# Nanobody substitutions against a C-glycoside deglycosidase subunit

The target is the C-glycoside deglycosidase beta subunit from Microbacterium trichothecenolyticum.

Target sequence: MIPDRIIEQGTLRTDGPRAAVEVRLPWYRALPGSCIAGAELTIDGKTAPAESLRWEMNGAEFTFDELRTNIDEWWFPTDSAVLSGDLDIEADAEHEVTVGLTLYIPYIIISDTETLHIDEKNTKTMKAVAA

Starting nanobody, numbered sequentially rather than by an antibody scheme: QVQLQESGGGLVQPGGSLRLSCAASGFTIDDAYMYWVRQAPEKGLEWVSTIIFFLNMIYYKDSVKGRFTVSRDNAKNTLYLQMNSLKPEDAAQYYCAAVLERGLTIEIYRGQGTQVTVSS

Backbone model:
Amino acid sequence: MIPDRIIEQGTLRTDGPRAAVEVRLPWYRALPGSCIAGAELTIDGKTAPAESLRWEMNGAEFTFDELRTNIDEWWFPTDSAVLSGDLDIEADAEHEVTVGLTLYIPYIIISDTETLHIDEKNTKTMKAVAA
Amino acid sequence: QVQLQESGGGLVQPGGSLRLSCAASGFTIDDAYMYWVRQAPEKGLEWVSTIIFFLNMIYYKDSVKGRFTVSRDNAKNTLYLQMNSLKPEDAAQYYCAAVLERGLTIEIYRGQGTQVTVSS
């Protein structure tokens, strides 16, 4: 729905073995953790292992397995979350960052067997800053 | 209070047409997730259409695509379902429903329905 607004420009960080970037909700209303079905972080064509991904929101960090059952923590359109994963990237260099998000909107029925899933990717180039 | 009232049902022959109305009060249909659902005797509720005007999203059950069309009249706060080329399988009690978001919760409302009968 809002495809060009996932990645917050200029927010790429690295501490060596991990990279992190801020992401915004590409939906007009807040969603609970359980509606954040998945993510993908790719930098310079290399994708972080899915199990290495961490999602930070509301002052706490989650695995995606932990998010699946979390109905109490909500991601608001006005708030950034942080997506991080195992990627070894060079600080102080430009990188091409692609973030994919899969969001589940369970109350919007789109067919006999499906509710709405938002599957969006966003790509931006930015300099990585050492954390 | 939120209310939905369906009308426009009736008896029609196969191949005929009907236009159903869903008059809403207590909320604006452009601000809600609107649905048409139907129920034949001794069957569960069956989804027919999803309409979200503020997102410009309209979906139809496969078996009604090309035959059913939704529209609205904002001055009357009314959702319509134009049903053409009706089949015996379309006979059912038709309901409109609304899902309203109230902060972090949702509220679901449905009218009492209007009967569509298709017989030769």
């Amino acid at each position: 729905m809002i495809p060009d607004r996932i990645i917050e420009q200029g927010t790429l960080r690295t501490d060596g073995p991990r990279a992190a970037v801020e992401v915004r909700l590409p939906w007009y209303r807040a969603l609970p953790g359980s509606c954040i079905a998945g993510a993908e972080l790719t930098i310079d064509g290399k994708t972080a292992p899915a199990e290495s991904l961490r999602w930070e929101m509301n002052g706490a960090e989650f695995t995606f397995d932990e998010l699946r059952t979390n109905i109490d923590e909500w991601w608001f359109p006005t708030d950034s979350a942080v997506l991080s994963g195992d990627l070894d990237i060079e600080a102080d260099a430009e990188h091409e960052v692609t973030v994919g998000l899969t969001l589940y909107i369970p109350y919007i029925i789109i067919s006999d067997t499906e509710t709405l899933h938002i599957d969006e990717k966003n790509t931006k180039t930015m300099k990585a800053v050492a954390a | 209070q939120v209310q939905l009232q369906e009308s426009g049902g009736g008896l029609v022959q196969p191949g005929g047409s009907l236009r159903l109305s869903c008059a809403a009060s207590g909320f604006t249909i452009d601000d809600a997730y609107m649905y048409w659902v139907r129920q034949a005797p001794e069957k569960g509720l069956e989804w027919v259409s999803t309409i979200i005007f503020f997102l410009n999203m309209i979906y139809y059950k496969d078996s009604v695509k090309g035959r059913f069309t939704v529209s609205r009249d904002n001055a009357k706060n009314t959702l319509y379902l134009q049903m053409n080329s009706l089949k015996p399988e379309d006979a059912a009690q038709y309901y409109c429903a609304a899902v309203l978001e109230r902060g972090l919760t949702i509220e679901i409302y449905r009218g009492q329905g209007t009967q569509v009968t298709v017989s030769s």

All structures and effects of substitutions described here are computed predictions, not measurements.

## CDR3 and CDR2 around target Y28, R29 and W74

What does V99I+E101Y+L104R do in the binder's CDR3? It gives a predicted gain and becomes the parent sequence, on which further designs are built. Binder position 101 trades a salt bridge with target R29 for an aromatic ring lying against R29, W74 and Y107. Binder R104 stays against target W74 but lacks the leucine's contact with F76, and I99 just reaches target Y107. The broader aromatic packing may help, though no single substitution can take the credit.

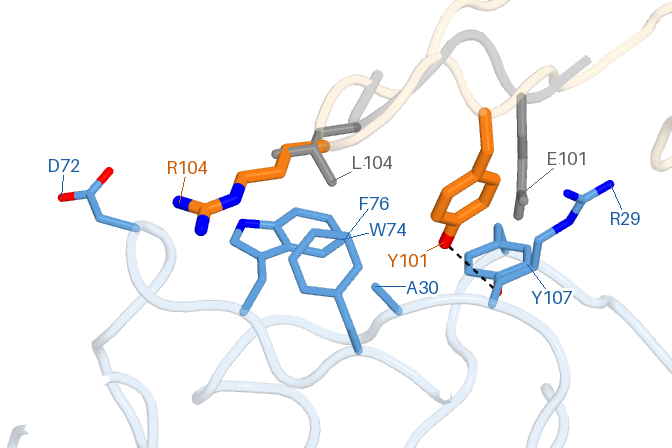
E101Y and L104R near target R29, W74, F76 and Y107, with old side chains gray, new ones orange and target residues blue. These views use one predicted model apiece and draw its polar contacts as dashes; some don't hold up in repeat predictions, and the text doesn't count them.

Can histidine stand in for phenylalanine in CDR2, as F54H? The predicted loss is large, and the parent sequence stays. Binder F54 rests against target Y28, and a more polar ring may suit that spot poorly. This design cannot be placed reliably on the target, however, so its contacts are unknown.

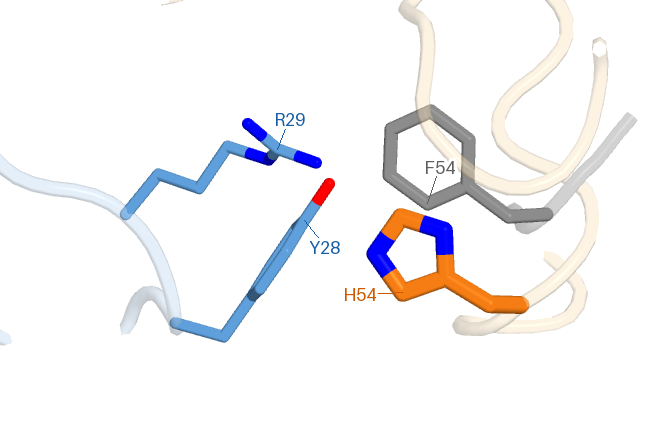
F54H beside target Y28 and R29.

What if two starting residues return along with two new ones, in Y101E+R104L+T105S+I108R? Computed binding is about level, and the design is set aside. Binder E101 recovers its salt bridge with target R29 and hydrogen-bonds to R29 and Y107, while L104 lies against target W74. The binder's S105 and R108 make no lasting contact. Polar bonding and aromatic packing may be comparable ways of meeting this patch.

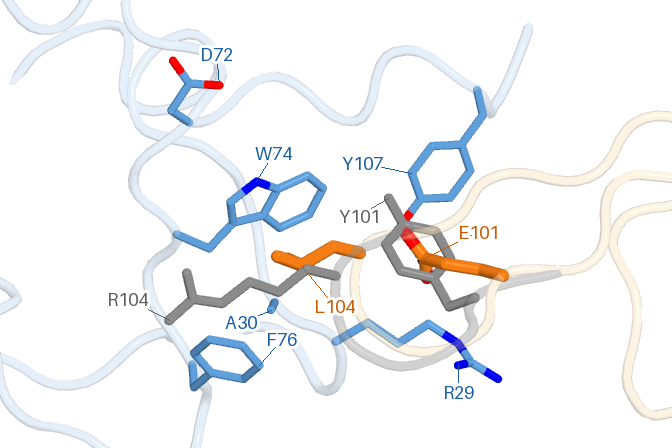
Y101E and R104L near target R29, W74, F76 and Y107.

## CDR1 and CDR2 along target Y107 to I110

How does a larger ring fare in CDR1, with Y33W? It is predicted to be harmless but no improvement, so it is not kept. Like the tyrosine, binder W33 sits against target Y107 and I108, and it adds contact with target I105 and a hydrogen bond to Y28. Losses elsewhere may offset this, as binder W47 leaves target I110 and binder Y101 leaves target Y107.

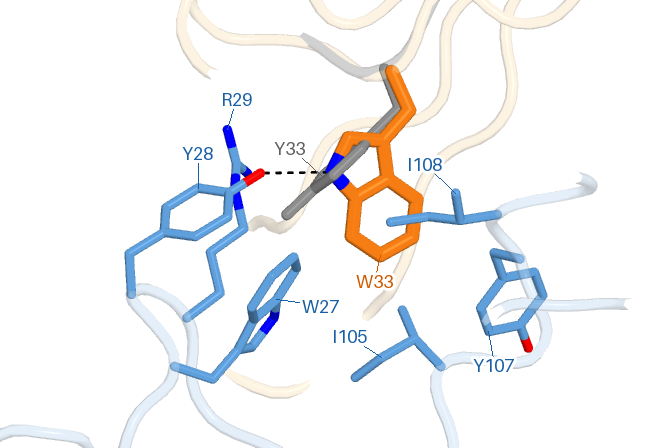
Y33W among target Y28, I105, Y107 and I108.

Suppose three tyrosines go at once, in Y33D+Y35M+Y59V+I99L? Predicted affinity hardly moves, and the parent sequence is unchanged. Binder D33 gives up packing against target Y107 but hydrogen-bonds to Y28. M35 loses the hydrogen bond to the target's Y107 backbone, V59 still meets target I110, and L99 makes only glancing contact. New packing by binder I52 against target W27 and L116, and by binder F53 against Y28, may compensate.

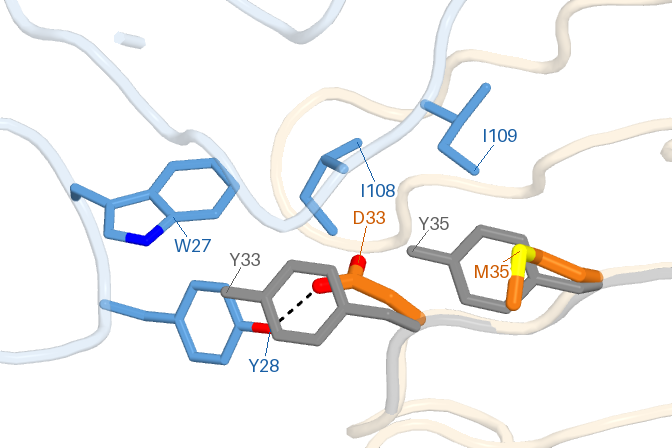
Y33D and Y35M near target W27, Y28, I108 and I109, with the parent binder overlaid on the new pose.

What about Y59I alone, in CDR2? Computed binding goes down sharply, and the substitution is dropped. Binder Y59 lies against target I110, whereas the isoleucine design has no dependable pose. Contacts do not explain this result: valine was just tolerated here alongside other substitutions, so the ring is not always needed.

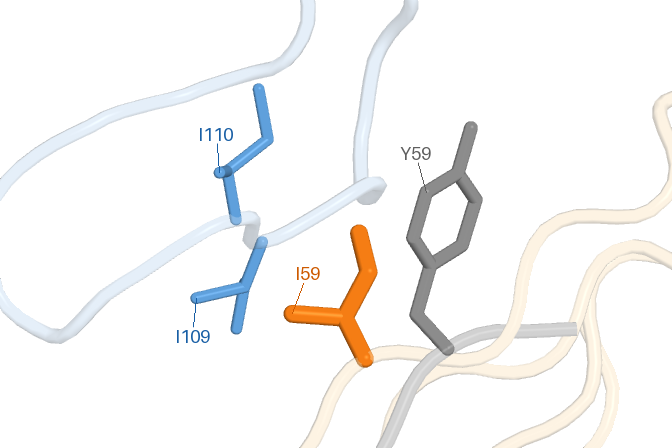
Y59I beside target I109 and I110.

What comes of changing all three binder loops with I29L+F54A+T105S+I108R? The result is a large predicted gain and a new parent sequence. A54 only brushes target Y28, where phenylalanine packed, and L29 has no stable target contact. Binder S105 and R108 graze target W74 and Y107, respectively.

The clearer gains lie elsewhere. Target W27 receives a hydrogen bond from binder Y33 and packing from M57, and binder D62 forms a backbone hydrogen bond with target D112. A smaller residue at 54 may let its neighbours settle against the target, but this design does not isolate that effect.

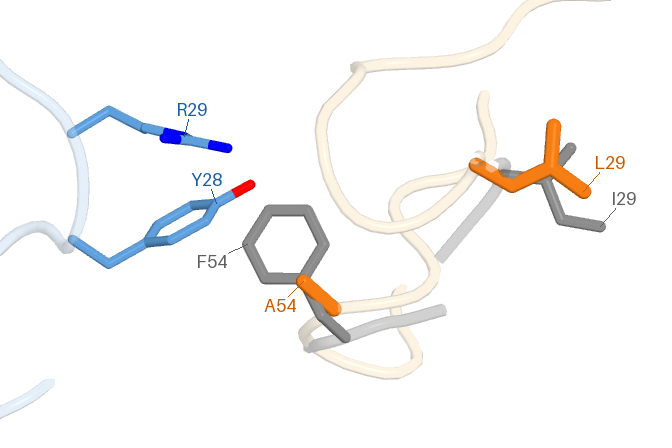
F54A and I29L, shown with target Y28 and R29.

## The CDR2 strands and the middle of CDR3

Where does T50V+Y59I+G103M+R104W lead? Predicted affinity is far lower, with no reliable pose, so the parent sequence stands. In the parent, binder T50 hydrogen-bonds to the backbone of target I109, which valine's side chain cannot do, and Y59 meets target I110. Binder G103 skims target F76, while R104 lies against W74 and F76 and has a backbone hydrogen bond with W74. The missing hydroxyl or the added CDR3 bulk could be responsible, as could Y59I.

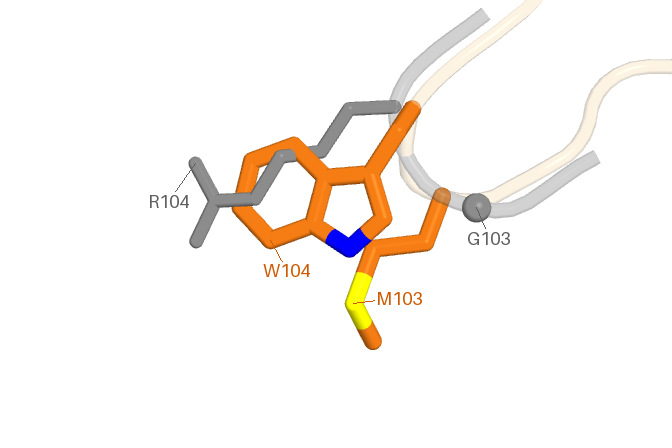
R104W and G103M, with the parent binder overlaid on the new pose and no target residues drawn.

Does position 101 need its ring, or will Y101Q do? Computed binding holds steady, and the design is not carried forward. Glutamine keeps the packing against target R29 and the hydrogen bond to Y107, exchanging contact with W74 for a hydrogen bond to the A30 backbone. Binder I106 now meets target W74, although the recently gained contacts with W27 and D112 disappear.

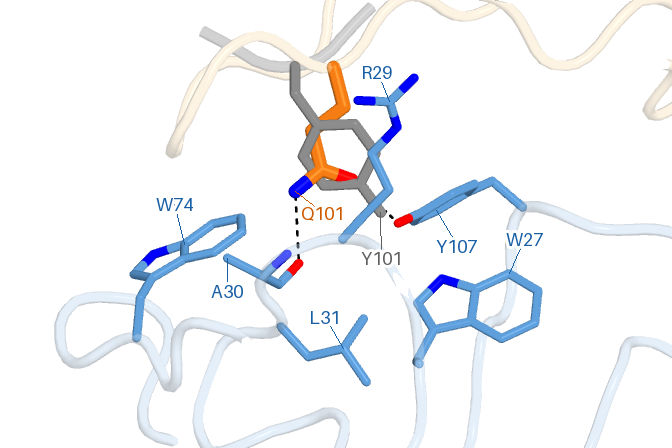
Y101Q among target R29, A30, W74 and Y107.

And Y59I again, now in the current parent sequence? This time it is predicted to be harmless, though without a gain it is not adopted. Isoleucine lies against target I110 as tyrosine does, while some contacts with target W27 and D112 are lost. The same substitution can thus behave very differently in two backgrounds, perhaps because this parent has more support elsewhere.

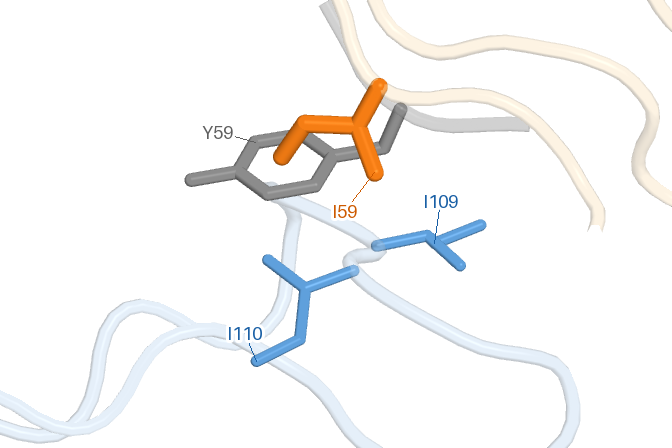
Y59I with target I109 and I110.

How does the binder respond to D30Y+T50Y+M57L+Y59V? The set is predicted to be very harmful and is discarded. In the parent, binder D30 grazes target R29, M57 rests on target W27, and Y59 on target I110. No trustworthy pose shows what replaces these contacts. T50Y is one suspect, since it puts a large ring where a short side chain bonds to the target's I109 backbone.

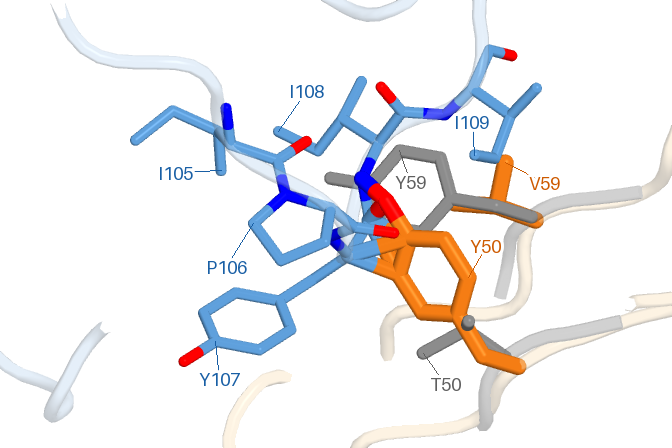
T50Y and Y59V near target Y107, I108 and I109, with the parent binder overlaid on the new pose.

What does a negative charge at the tip of CDR2 do, as A54E? Predicted affinity is lower, so alanine stays. The glutamate packs against target Y28, which alanine only brushed, and forms a salt bridge with R29, but binder Y33 loses its own packing against Y28. That loss, or the cost of stripping water from a carboxylate, may outweigh the new ion pair.

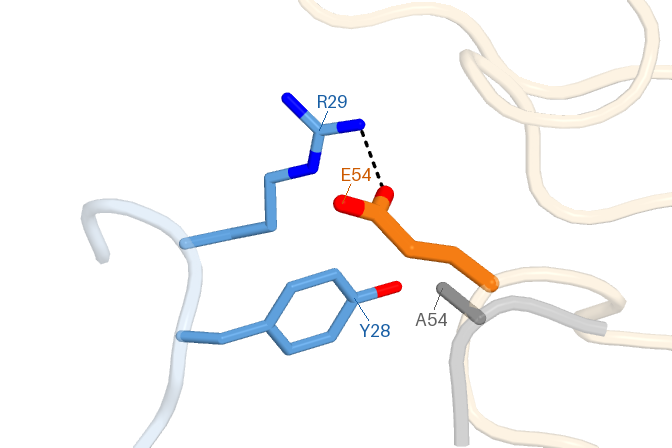
A54E beside target Y28 and R29.

What happens when position 50 changes alone, with T50M? Computed binding falls steeply, no pose can be assigned with confidence, and threonine is retained. Methionine is longer and has no hydroxyl to offer the backbone of target I109. Valine and tyrosine here also came with large predicted losses, which suggests that the site needs both small size and a hydrogen-bonding group.

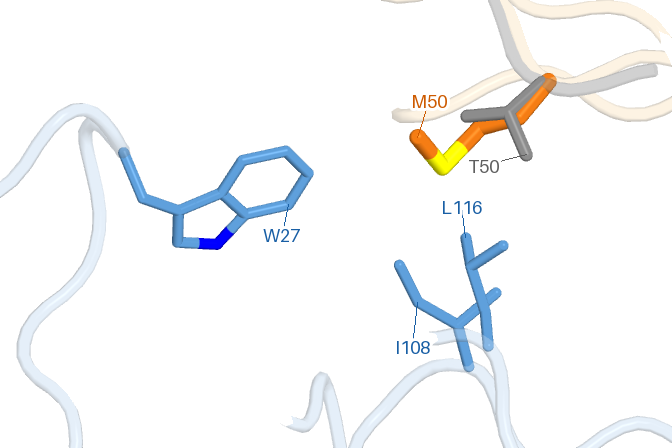
T50M near target W27, I108 and L116, with the parent binder overlaid on the new pose.

## CDR3 and CDR1 around target W74 and Y107

How does the binder fare with F53V+Y101E+S105P+E107K? This is probably a predicted loss, and the parent sequence remains. Binder E101 forms a salt bridge with target R29 and bonds to the A30 backbone, but lacks tyrosine's hydrogen bond to target Y107. Binder P105 grazes target I71 instead of W74, and V53 and K107 make no lasting contact. Binder R104 also loses its backbone hydrogen bond with W74, possibly because the adjacent proline constrains the loop.

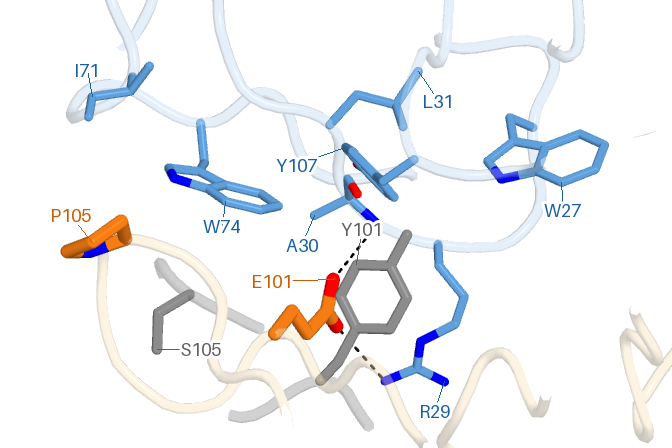
Y101E and S105P near target R29, A30, I71, W74 and Y107.

What about a small hydrophobic residue at 101, with Y101V? Computed binding goes up slightly, making this the parent sequence. Valine keeps contact with target W74 while giving up the packing against R29 and the hydrogen bond to Y107. Meanwhile binder I52 gains target Y28, and binder I106 gains W74. Closer packing by other residues may repay what the ring supplied.

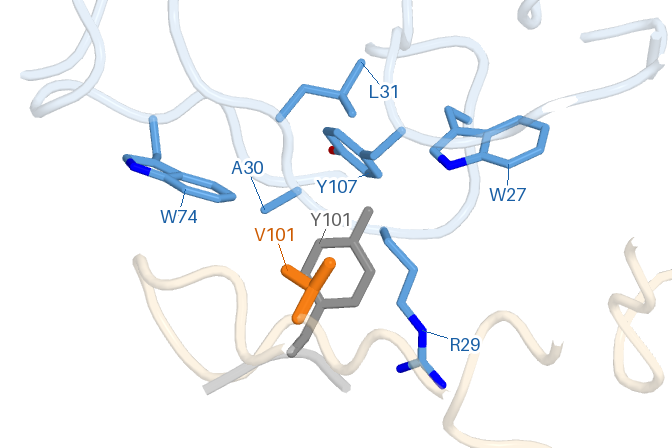
Y101V among target R29, W74 and Y107.

Can CDR1 exchange one aromatic residue for another, in Y35W? A large predicted loss follows, and tyrosine is kept. Binder Y35 hydrogen-bonds to the backbone of target Y107, while the tryptophan design has no reliable placement. An earlier design containing M35 lost that bond without harm, so the bulk of tryptophan is a likelier cause than the missing bond alone.

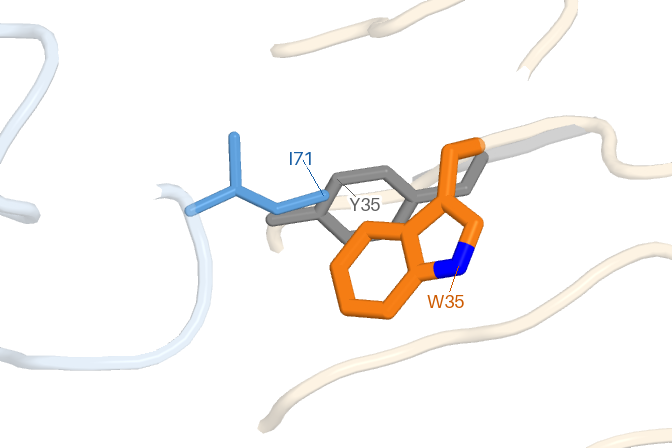
Y35W with target I71, the parent binder overlaid on the new pose.

What does a ring at the base of CDR3 do, with I99Y? It is predicted to be slightly helpful and is kept. Tyrosine lies against target Y107, as isoleucine did, while binder V101 loses contact with target W74. Pairing two aromatic rings may be favorable, but the contacts alone do not explain the gain.

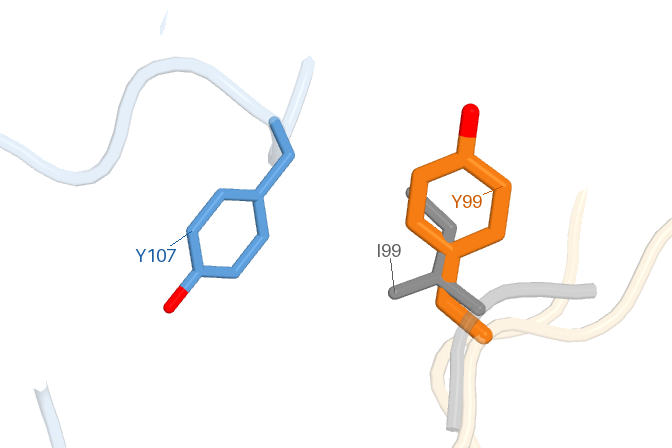
I99Y beside target Y107.

## The whole interface

The best design overall carries I29L+F54A+V99Y+E101V+L104R+T105S+I108R. Its predicted affinity is far higher than that of the starting nanobody, and its interface is modelled with confidence.

Final sequence: QVQLQESGGGLVQPGGSLRLSCAASGFTLDDAYMYWVRQAPEKGLEWVSTIIFALNMIYYKDSVKGRFTVSRDNAKNTLYLQMNSLKPEDAAQYYCAAYLVRGRSIERYRGQGTQVTVSS

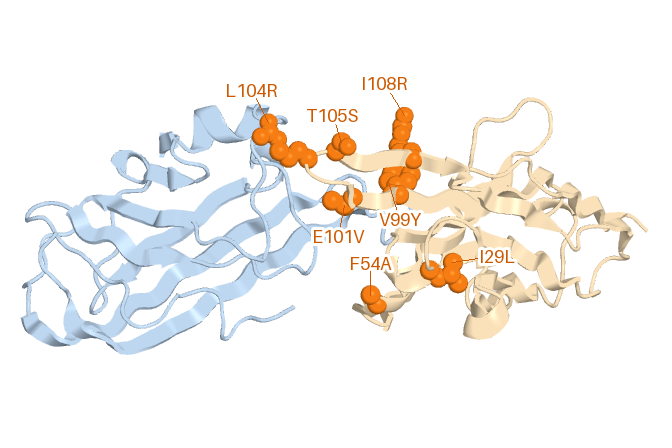
The final complex, with the target pale blue, the binder pale orange and side chains that differ from the start as orange spheres.

What does this target want from a binder? The predictions favor hydrophobic and aromatic packing around hydrogen bonds to its backbone. Along target Y107 to D112, they favor a small hydroxyl-bearing threonine at binder 50 and tyrosine at 35, bonded to the backbones of I109 and Y107. Binder W47 and a tyrosine or, depending on background, a branched hydrophobic residue at 59 cover target I110, while binder K61 and D62 meet D112.

Around target W27 and Y28, the favored binder surface is Y33 with hydrophobic I52, L55 and M57 and a small alanine at 54, while binder D31 pairs with nearby target R29. In CDR3, an aromatic Y99 meets target Y107, R104 covers target W74 and F76, and I106 touches both W74 and Y107. Binder position 101 accepts several chemistries, with valine slightly preferred.

The predictions argue against replacing binder T50, against tryptophan at 35, and against histidine or glutamate at 54. They also give no reason to add a salt bridge to target R29 for its own sake, since no design that introduces glutamate at 54 or 101 improves on its parent.